Target, a dehydratase from Actinomycetes: MTTFTSLDELRAAVGSELGAAGPILVTQDRINGFADVTEDHQWIHIDAERAAAGPFGTTIAHGYLTLSFVAPFLESLLVVEGVKATLNYGLDSVRFPTPVPSGSEVSATAVLAEVADKPGGAEVRVKLTMTIPTSPKPVCVATVVMRIVE

Starting binder, an 88-residue minibinder: SEAERRRAVFRRLEALVEKYLPEVRRLHAEGKRSGDRAEAKRRMLAAMNRAAAEYFAIFDENAELDFDMSDVQLLIEFHDKAFDIIDQ

Predicted complex (target, then binder):
Amino acid sequence: MTTFTSLDELRAAVGSELGAAGPILVTQDRINGFADVTEDHQWIHIDAERAAAGPFGTTIAHGYLTLSFVAPFLESLLVVEGVKATLNYGLDSVRFPTPVPSGSEVSATAVLAEVADKPGGAEVRVKLTMTIPTSPKPVCVATVVMRIVE
Amino acid sequence: SEAERRRAVFRRLEALVEKYLPEVRRLHAEGKRSGDRAEAKRRMLAAMNRAAAEYFAIFDENAELDFDMSDVQLLIEFHDKAFDIIDQ
């Protein structure tokens, strides 16, 4: 966890690593739940028998489920005190180089890439890299745009 | 060039899936003729597992090209088609 006592302290830290967060356990129940709420029931996510015969030998998480962990990871990695709000505003980019098998533990590291002044606050860019123990490649790489309101 | 090597690997991957799809169709037809649909399904799933194993073996032979999830699309499409056949 990295805690900044002000927006000025955050500005001074551009380029720094924010530490590590996780793991988050990605159970089949969580994958099924995400499938239900997003209406994406492709066999590769939810059908254990077909997925066992599939390219990865098991079911895999939706890429967007993995991306959704940005919120809990950033809450753990980046805390800015003395502000009214920190909003998830958008994404510049996201890629999913490697699948997340059911039962995987996903962890994240982050780099503070940019703090841009905006009326009443700042626009902050954080580069997140999410990994699992069984893969040397990341399962998600994203540049997240946050809006800080003073 | 890396681009030429990648294209050559991709042609091998295409040939691989084109080899296995007719095999899945033949196994399905054999199951209809025999009436043993459960055994035919097991054989179709086994053929699909072999296709996946050979597909990733080609990635391993060419590890310097650093393949990722975007390069698995042909295999996923093959599995989609194979499952459609199984459901017939």

The site includes the target's helical W43, I44, E49, R50 and A53, loop residues G54, P55 and F56, a stretch from R95 to P99, and K137. The binder faces it with helix 3, the preceding loop and part of helix 2. Every swap is in the binder, and both chains happen to have an F56. None of these binders was made or tested; all structures and binding effects are predictions.

Q: What does H79L, in helix 3, do to the starting design?

A: It is expected to reduce affinity greatly. H79 lies against target W43, G54 and P55 and hydrogen-bonds to the backbone of target A53. With leucine, no reliable binding arrangement emerges. A branched aliphatic side chain may be a poor substitute for a flat ring here.

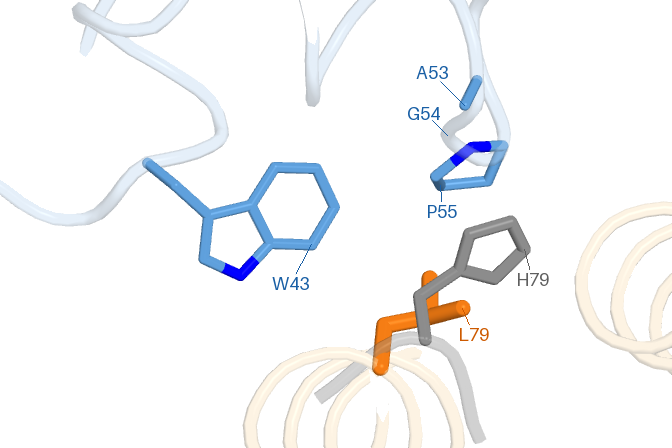
H79L beside target W43, A53, G54 and P55, with the old side chain gray, the new one orange and the target's residues blue. Throughout, dashed lines are the polar contacts of just the one model drawn; the text counts only contacts that most of the models share.

Q: How does the starting design respond to D80S, in the same helix?

A: This swap is expected to enhance affinity, and the variant becomes the best design so far. Serine keeps aspartate's hydrogen bond to target W43. Binder F83 gains contact with target A53, while binder H79 loses its hydrogen bond to that residue. Perhaps a small neutral partner for W43 costs less to strip of water than a charged one.

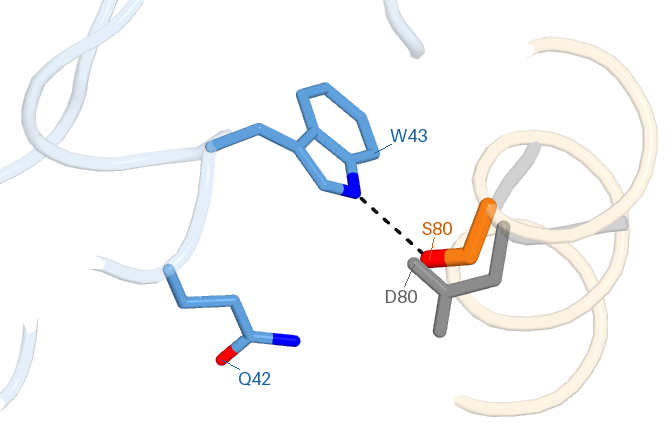
D80S with target Q42 and W43.

Q: With S80 in place, what follows from L75W in helix 3?

A: A large reduction in affinity is expected. L75 rests against target P55, whereas the tryptophan variant has no dependable modelled pose. The bulky double ring may not fit the space that leucine fills.

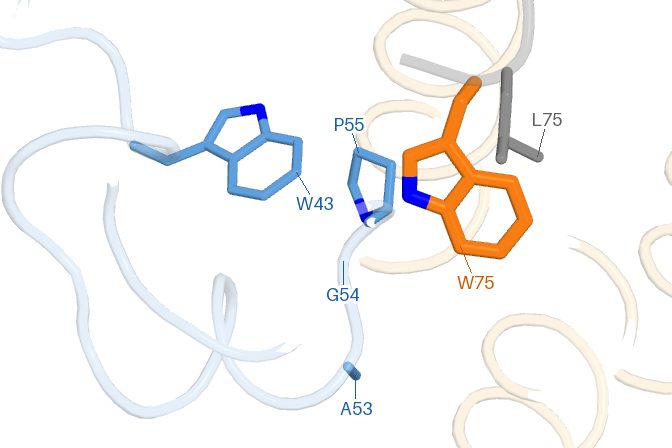
L75W near target W43, A53, G54 and P55.

Q: And L75P at that position?

A: Proline is also expected to reduce affinity sharply. Again the complex cannot be modelled with confidence. Proline lacks leucine's reach toward target P55 and has no backbone NH to continue the helical hydrogen bonding, so both packing and helix shape may suffer.

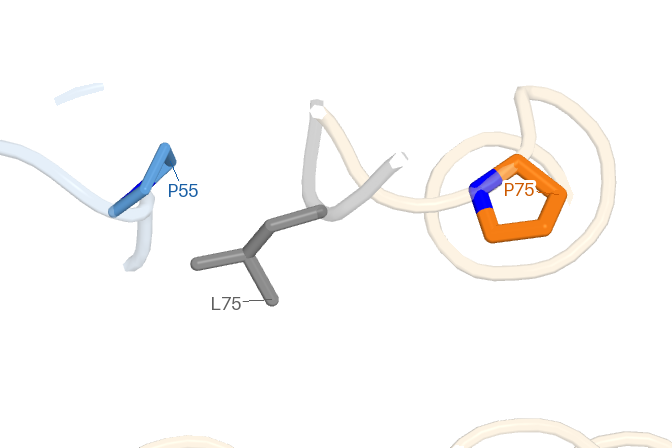
L75P near target P55, with the variant superimposed on the earlier design's pose.

Q: What happens when H79F is added to the D80S design?

A: Affinity is expected to rise, making this the best design so far. Phenylalanine covers target W43, G54 and P55, as histidine did. Salt bridges appear from binder D68 to target R95 and from binder D84 to target R50, and the backbone of binder M69 now hydrogen-bonds to target F96 in place of P97. A less polar ring plausibly suits this nonpolar patch, especially as histidine's hydrogen bond was already gone.

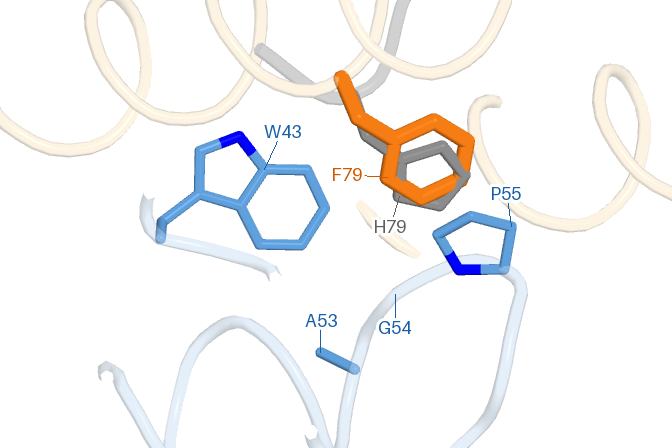
H79F among target W43, A53, G54 and P55.

Q: How does F67G fare, in the loop before helix 3?

A: It is expected to reduce affinity relative to the design carrying S80 and F79. F67 makes a backbone hydrogen bond to target K137, while G67 only grazes target P97. Glycine could make the same bond in principle, so the cost may come from a floppier loop.

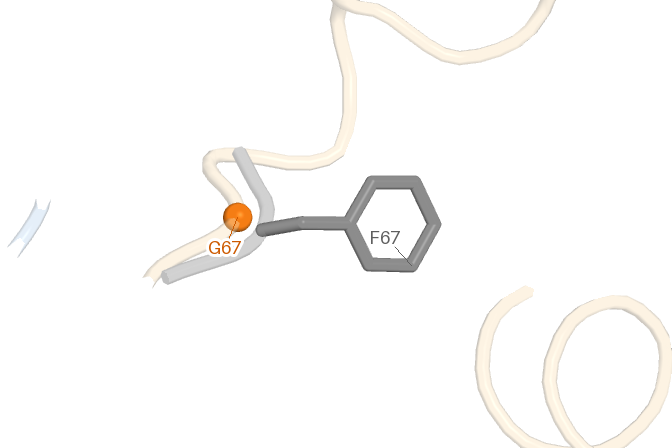
F67G, with no target residue near enough to be drawn.

Q: What is the effect of F79V?

A: Valine is expected to reduce affinity substantially. It touches target W43 and G54 but misses P55. Binder V72 and I76 pick up contact with P55, and I76 gains target W43 while losing target F56. The binder's D68 salt bridge and M69 backbone bond also go. The helix seems to resettle around a side chain too short to replace the ring.

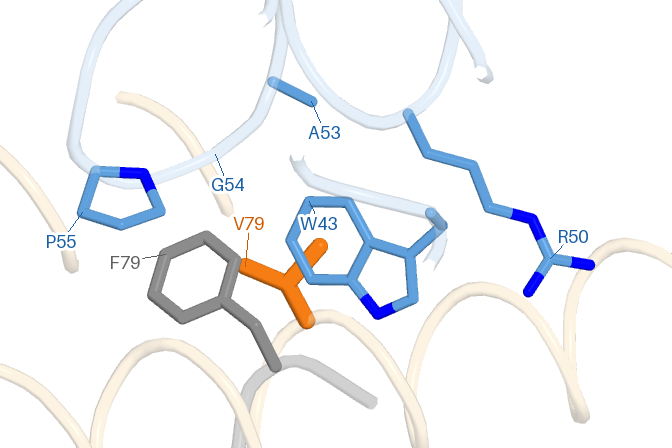
F79V with target W43, R50, A53, G54 and P55.

Q: Near the end of helix 3, what does D84R do?

A: The charge reversal is expected to reduce affinity. D84 pairs with target R50, but arginine finds no lasting partner and may be repelled. Salt bridges from binder K41 to target E49 and from binder D68 to target R95 also disappear, and the M69 backbone bond returns to target P97.

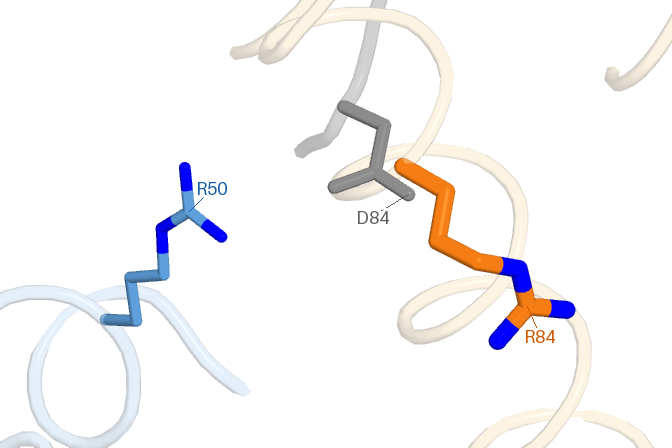
D84R and target R50.

Q: How does F79Q compare with the best design so far?

A: It is expected to reduce affinity markedly. Glutamine keeps only target W43 of the ring's partners, and the binder's K41 and D68 salt bridges are lost. New contacts from binder V72 to target P55 and from binder S80 to target Q42 do not compensate. A flexible polar chain probably covers the G54–P55 surface poorly.

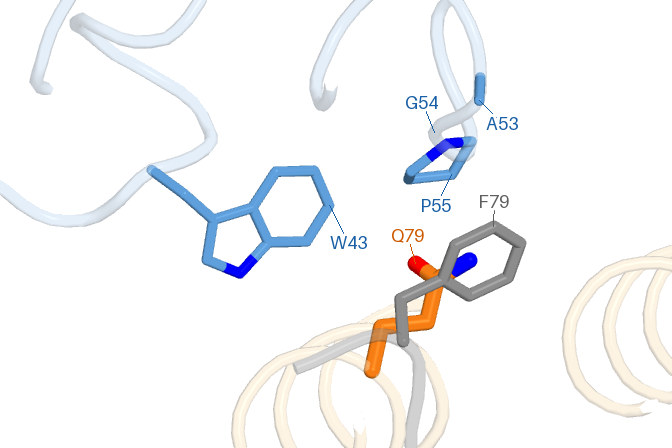
F79Q beside target W43, A53, G54 and P55.

Q: What comes of making I76V, F83A and D87E together in helix 3?

A: The combination is expected to reduce affinity greatly. Beforehand, I76 touches target I44 and F56, F83 lies against target W43, R50 and A53, and D87 pairs with target R50. Afterward, no trustworthy pose is found. Two swaps remove hydrophobic bulk while the third keeps its charge, so lost packing is a reasonable suspect, but no single swap can be blamed.

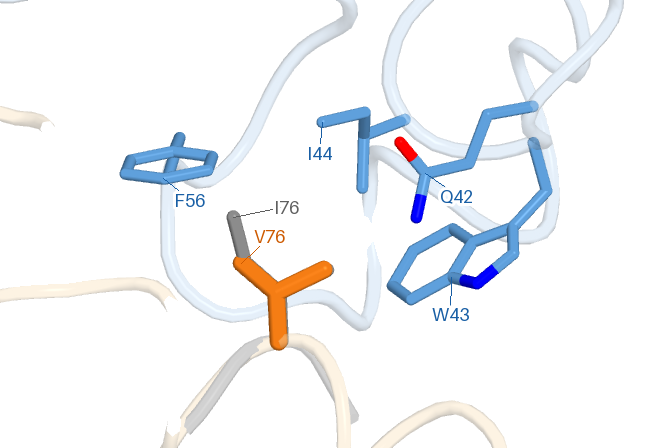
I76V, one of three swaps, with target Q42, W43, I44 and F56.

Q: What about M69Y, F79Y and F83M together, all in helix 3?

A: Here a steep fall in affinity is expected. M69 nestles among target F56, F96, T98 and P99 and bonds to the F96 backbone. Tyrosine keeps T98 and P99 and adds target I60, but loses the rest. Y79 and M83 retain their predecessors' partners. Binder K41, F56 and F67 lose their links to target E49, P55 and K137, respectively. A rigid ring at 69 may fit worse than flexible methionine, though this variant does not isolate that swap.

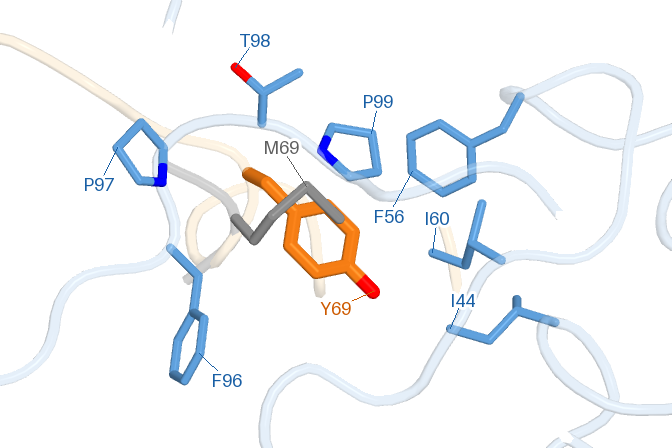
M69Y, one of three swaps, with target I44, F56, I60 and F96 through P99.

Q: What does F79L do to the best design so far?

A: It is expected to reduce affinity by a wide margin. Leucine reaches target W43 and P55 but not G54. The binder's K41 and D68 salt bridges vanish, though V72 gains target P55. Together with H79L, this suggests that hydrophobicity alone is not enough: a flat face may be needed against glycine, whose backbone has no side chain to cover it.

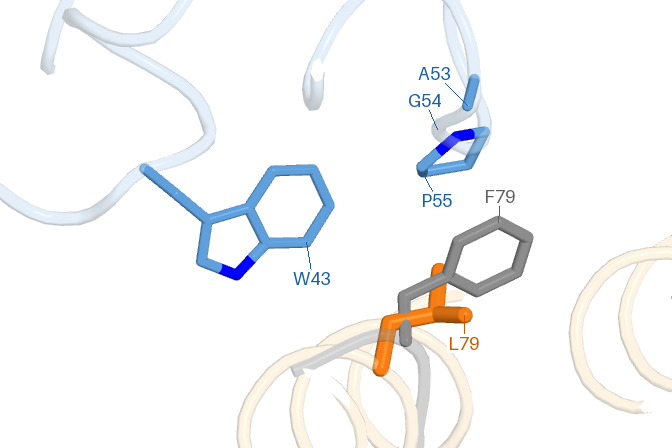
F79L near target W43, A53, G54 and P55.

Q: In the loop before helix 3, what is the result of D66A?

A: Affinity is expected to stay about the same, and the swap is not kept. Alanine gives up the salt bridge to target K137, and binder F67 loses its backbone bond to that lysine too. These links appear dispensable, which suggests that F67G suffered for another reason, such as loop flexibility.

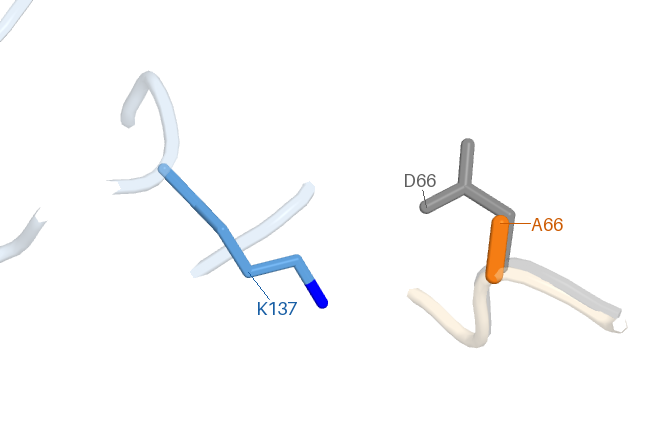
D66A and target K137.

Q: How does the binder take F56L, in helix 2?

A: Expected affinity drops sharply. Binder F56 leans on target P55, while leucine makes no stable contact. The binder's K41 and D68 salt bridges are lost, and the M69 backbone bond moves to target P97. Aromatic rings pack well against proline, and this one may also help seat the binder as a whole.

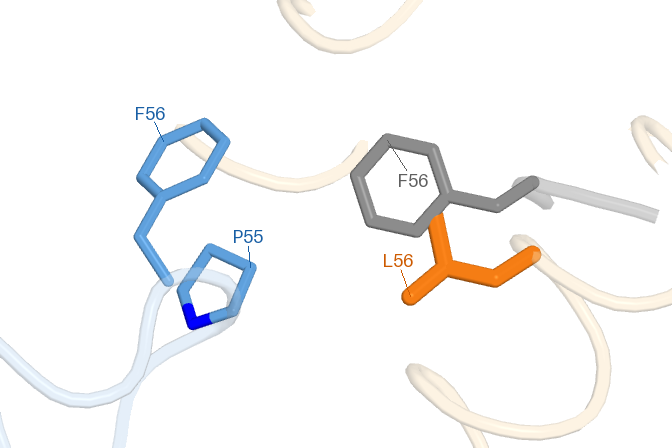
Binder swap F56L with target P55 and F56.

Q: What follows from D87P, at the tip of helix 3?

A: Essentially no change in affinity is expected, so the best design so far stands. The salt bridge from D87 to target R50 is lost, with nothing in its place. Binder D84 still pairs with that arginine, and a proline this near the chain's end probably has little helix to disturb.

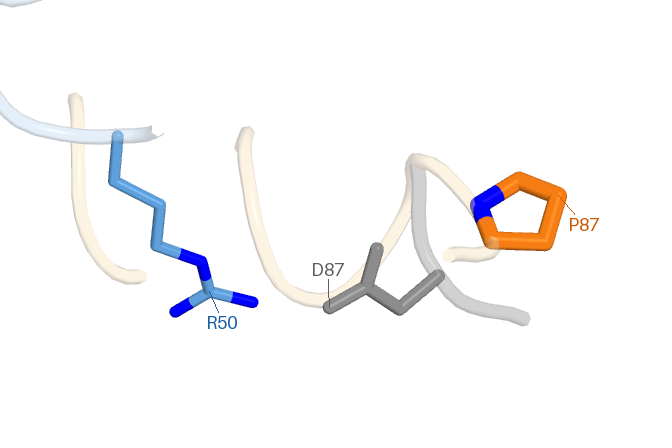
D87P and target R50.

Q: What does D68P do, in the loop leading into helix 3?

A: This swap is expected to reduce affinity. D68 pairs with target R95 and contacts target P97, whereas proline merely brushes target F96 and P97. Binder F67 also loses its bond to target K137. Proline may constrain the loop while offering too little side chain to engage this stretch.

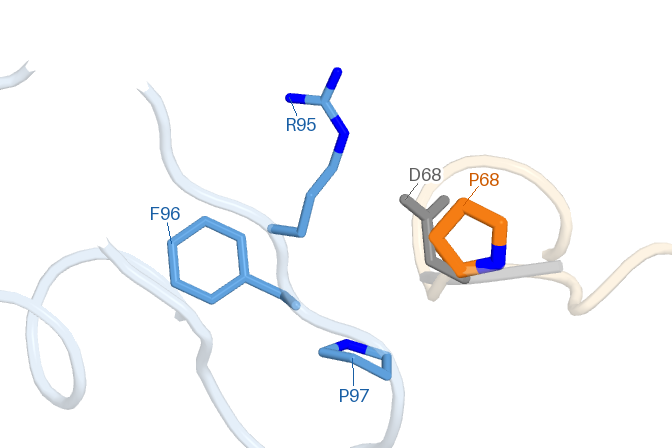
D68P with target R95, F96 and P97.

Q: How do S1G, F10K and D68Q fare together?

A: They are expected to enhance affinity, and all three are carried into the best design so far. Position 1, at the chain's start, and position 10, in helix 1, have no persistent target contact before or after. Q68 trades the salt bridge for packing along target R95, F96 and P97 and a hydrogen bond to the F96 backbone. Glutamine's reach and amide group offer a plausible explanation, but the distant swaps may contribute.

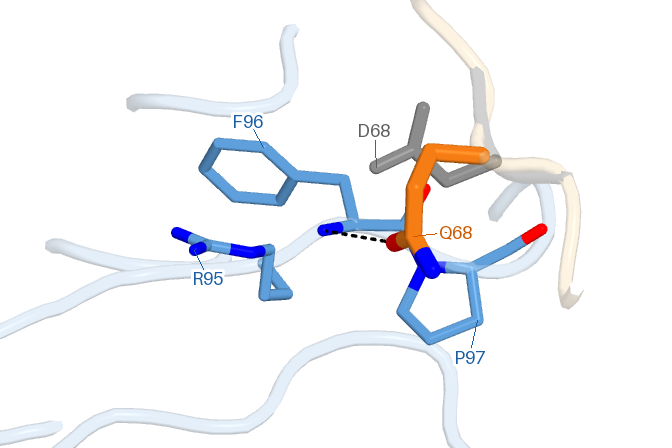
D68Q, one of three swaps, with target R95, F96 and P97.

Q: On this new background, what does F79Y do alone?

A: It is expected to leave affinity about level, and F79 is retained. Tyrosine covers the same target W43, G54 and P55, so the ring seems to matter and the hydroxyl to add little. This hints that the earlier combination containing F79Y suffered from M69Y, F83M or both.

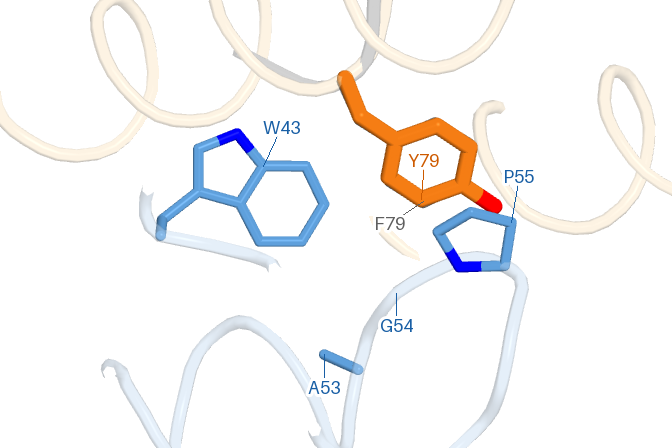
F79Y among target W43, A53, G54 and P55.

Q: And F79Q, now that Q68 is present?

A: Once more, a large reduction in affinity is expected. Glutamine touches only target W43, leaving G54 and P55, and binder V72 and I76 both lose target F56. The preference for a ring at 79 appears to hold on this background too.

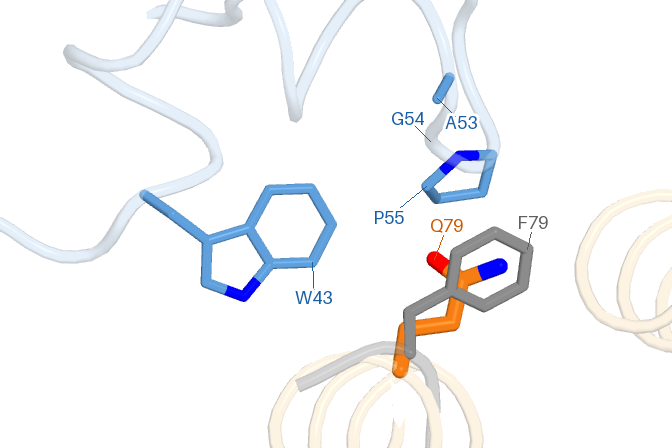
F79Q in the Q68 design, with target W43, A53, G54 and P55.

The best design overall carries S1G, F10K, D68Q, H79F and D80S. It is expected to have much higher affinity than the starting binder, and its interface is modelled with confidence.

Final binder: GEAERRRAVKRRLEALVEKYLPEVRRLHAEGKRSGDRAEAKRRMLAAMNRAAAEYFAIFDENAELDFQMSDVQLLIEFFSKAFDIIDQ

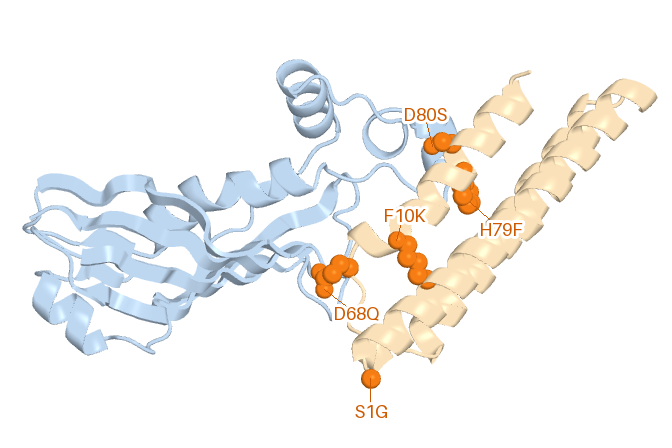
The final complex, with the target pale blue, the binder pale orange and the side chains that differ from the start as orange spheres.

The predictions favor a binder that covers the target's W43, G54 and P55 with an aromatic ring at position 79, either phenylalanine or tyrosine. They also favor leucine at 75 and phenylalanine at binder position 56, both against target P55. Binder M69, I76 and F83 extend the nonpolar surface and seem worth keeping, although they were changed only in combinations.

Around this core, the predictions favor a small neutral hydrogen-bonding residue at 80 for target W43, an acid at 84 for target R50, and probably glutamine at 68 along target R95 to P97. The salt bridges from binder positions 66 and 87 appear optional. The choices to avoid are leucine, valine or glutamine at 79, tryptophan or proline at 75, leucine at 56, glycine at 67, proline at 68 and arginine at 84.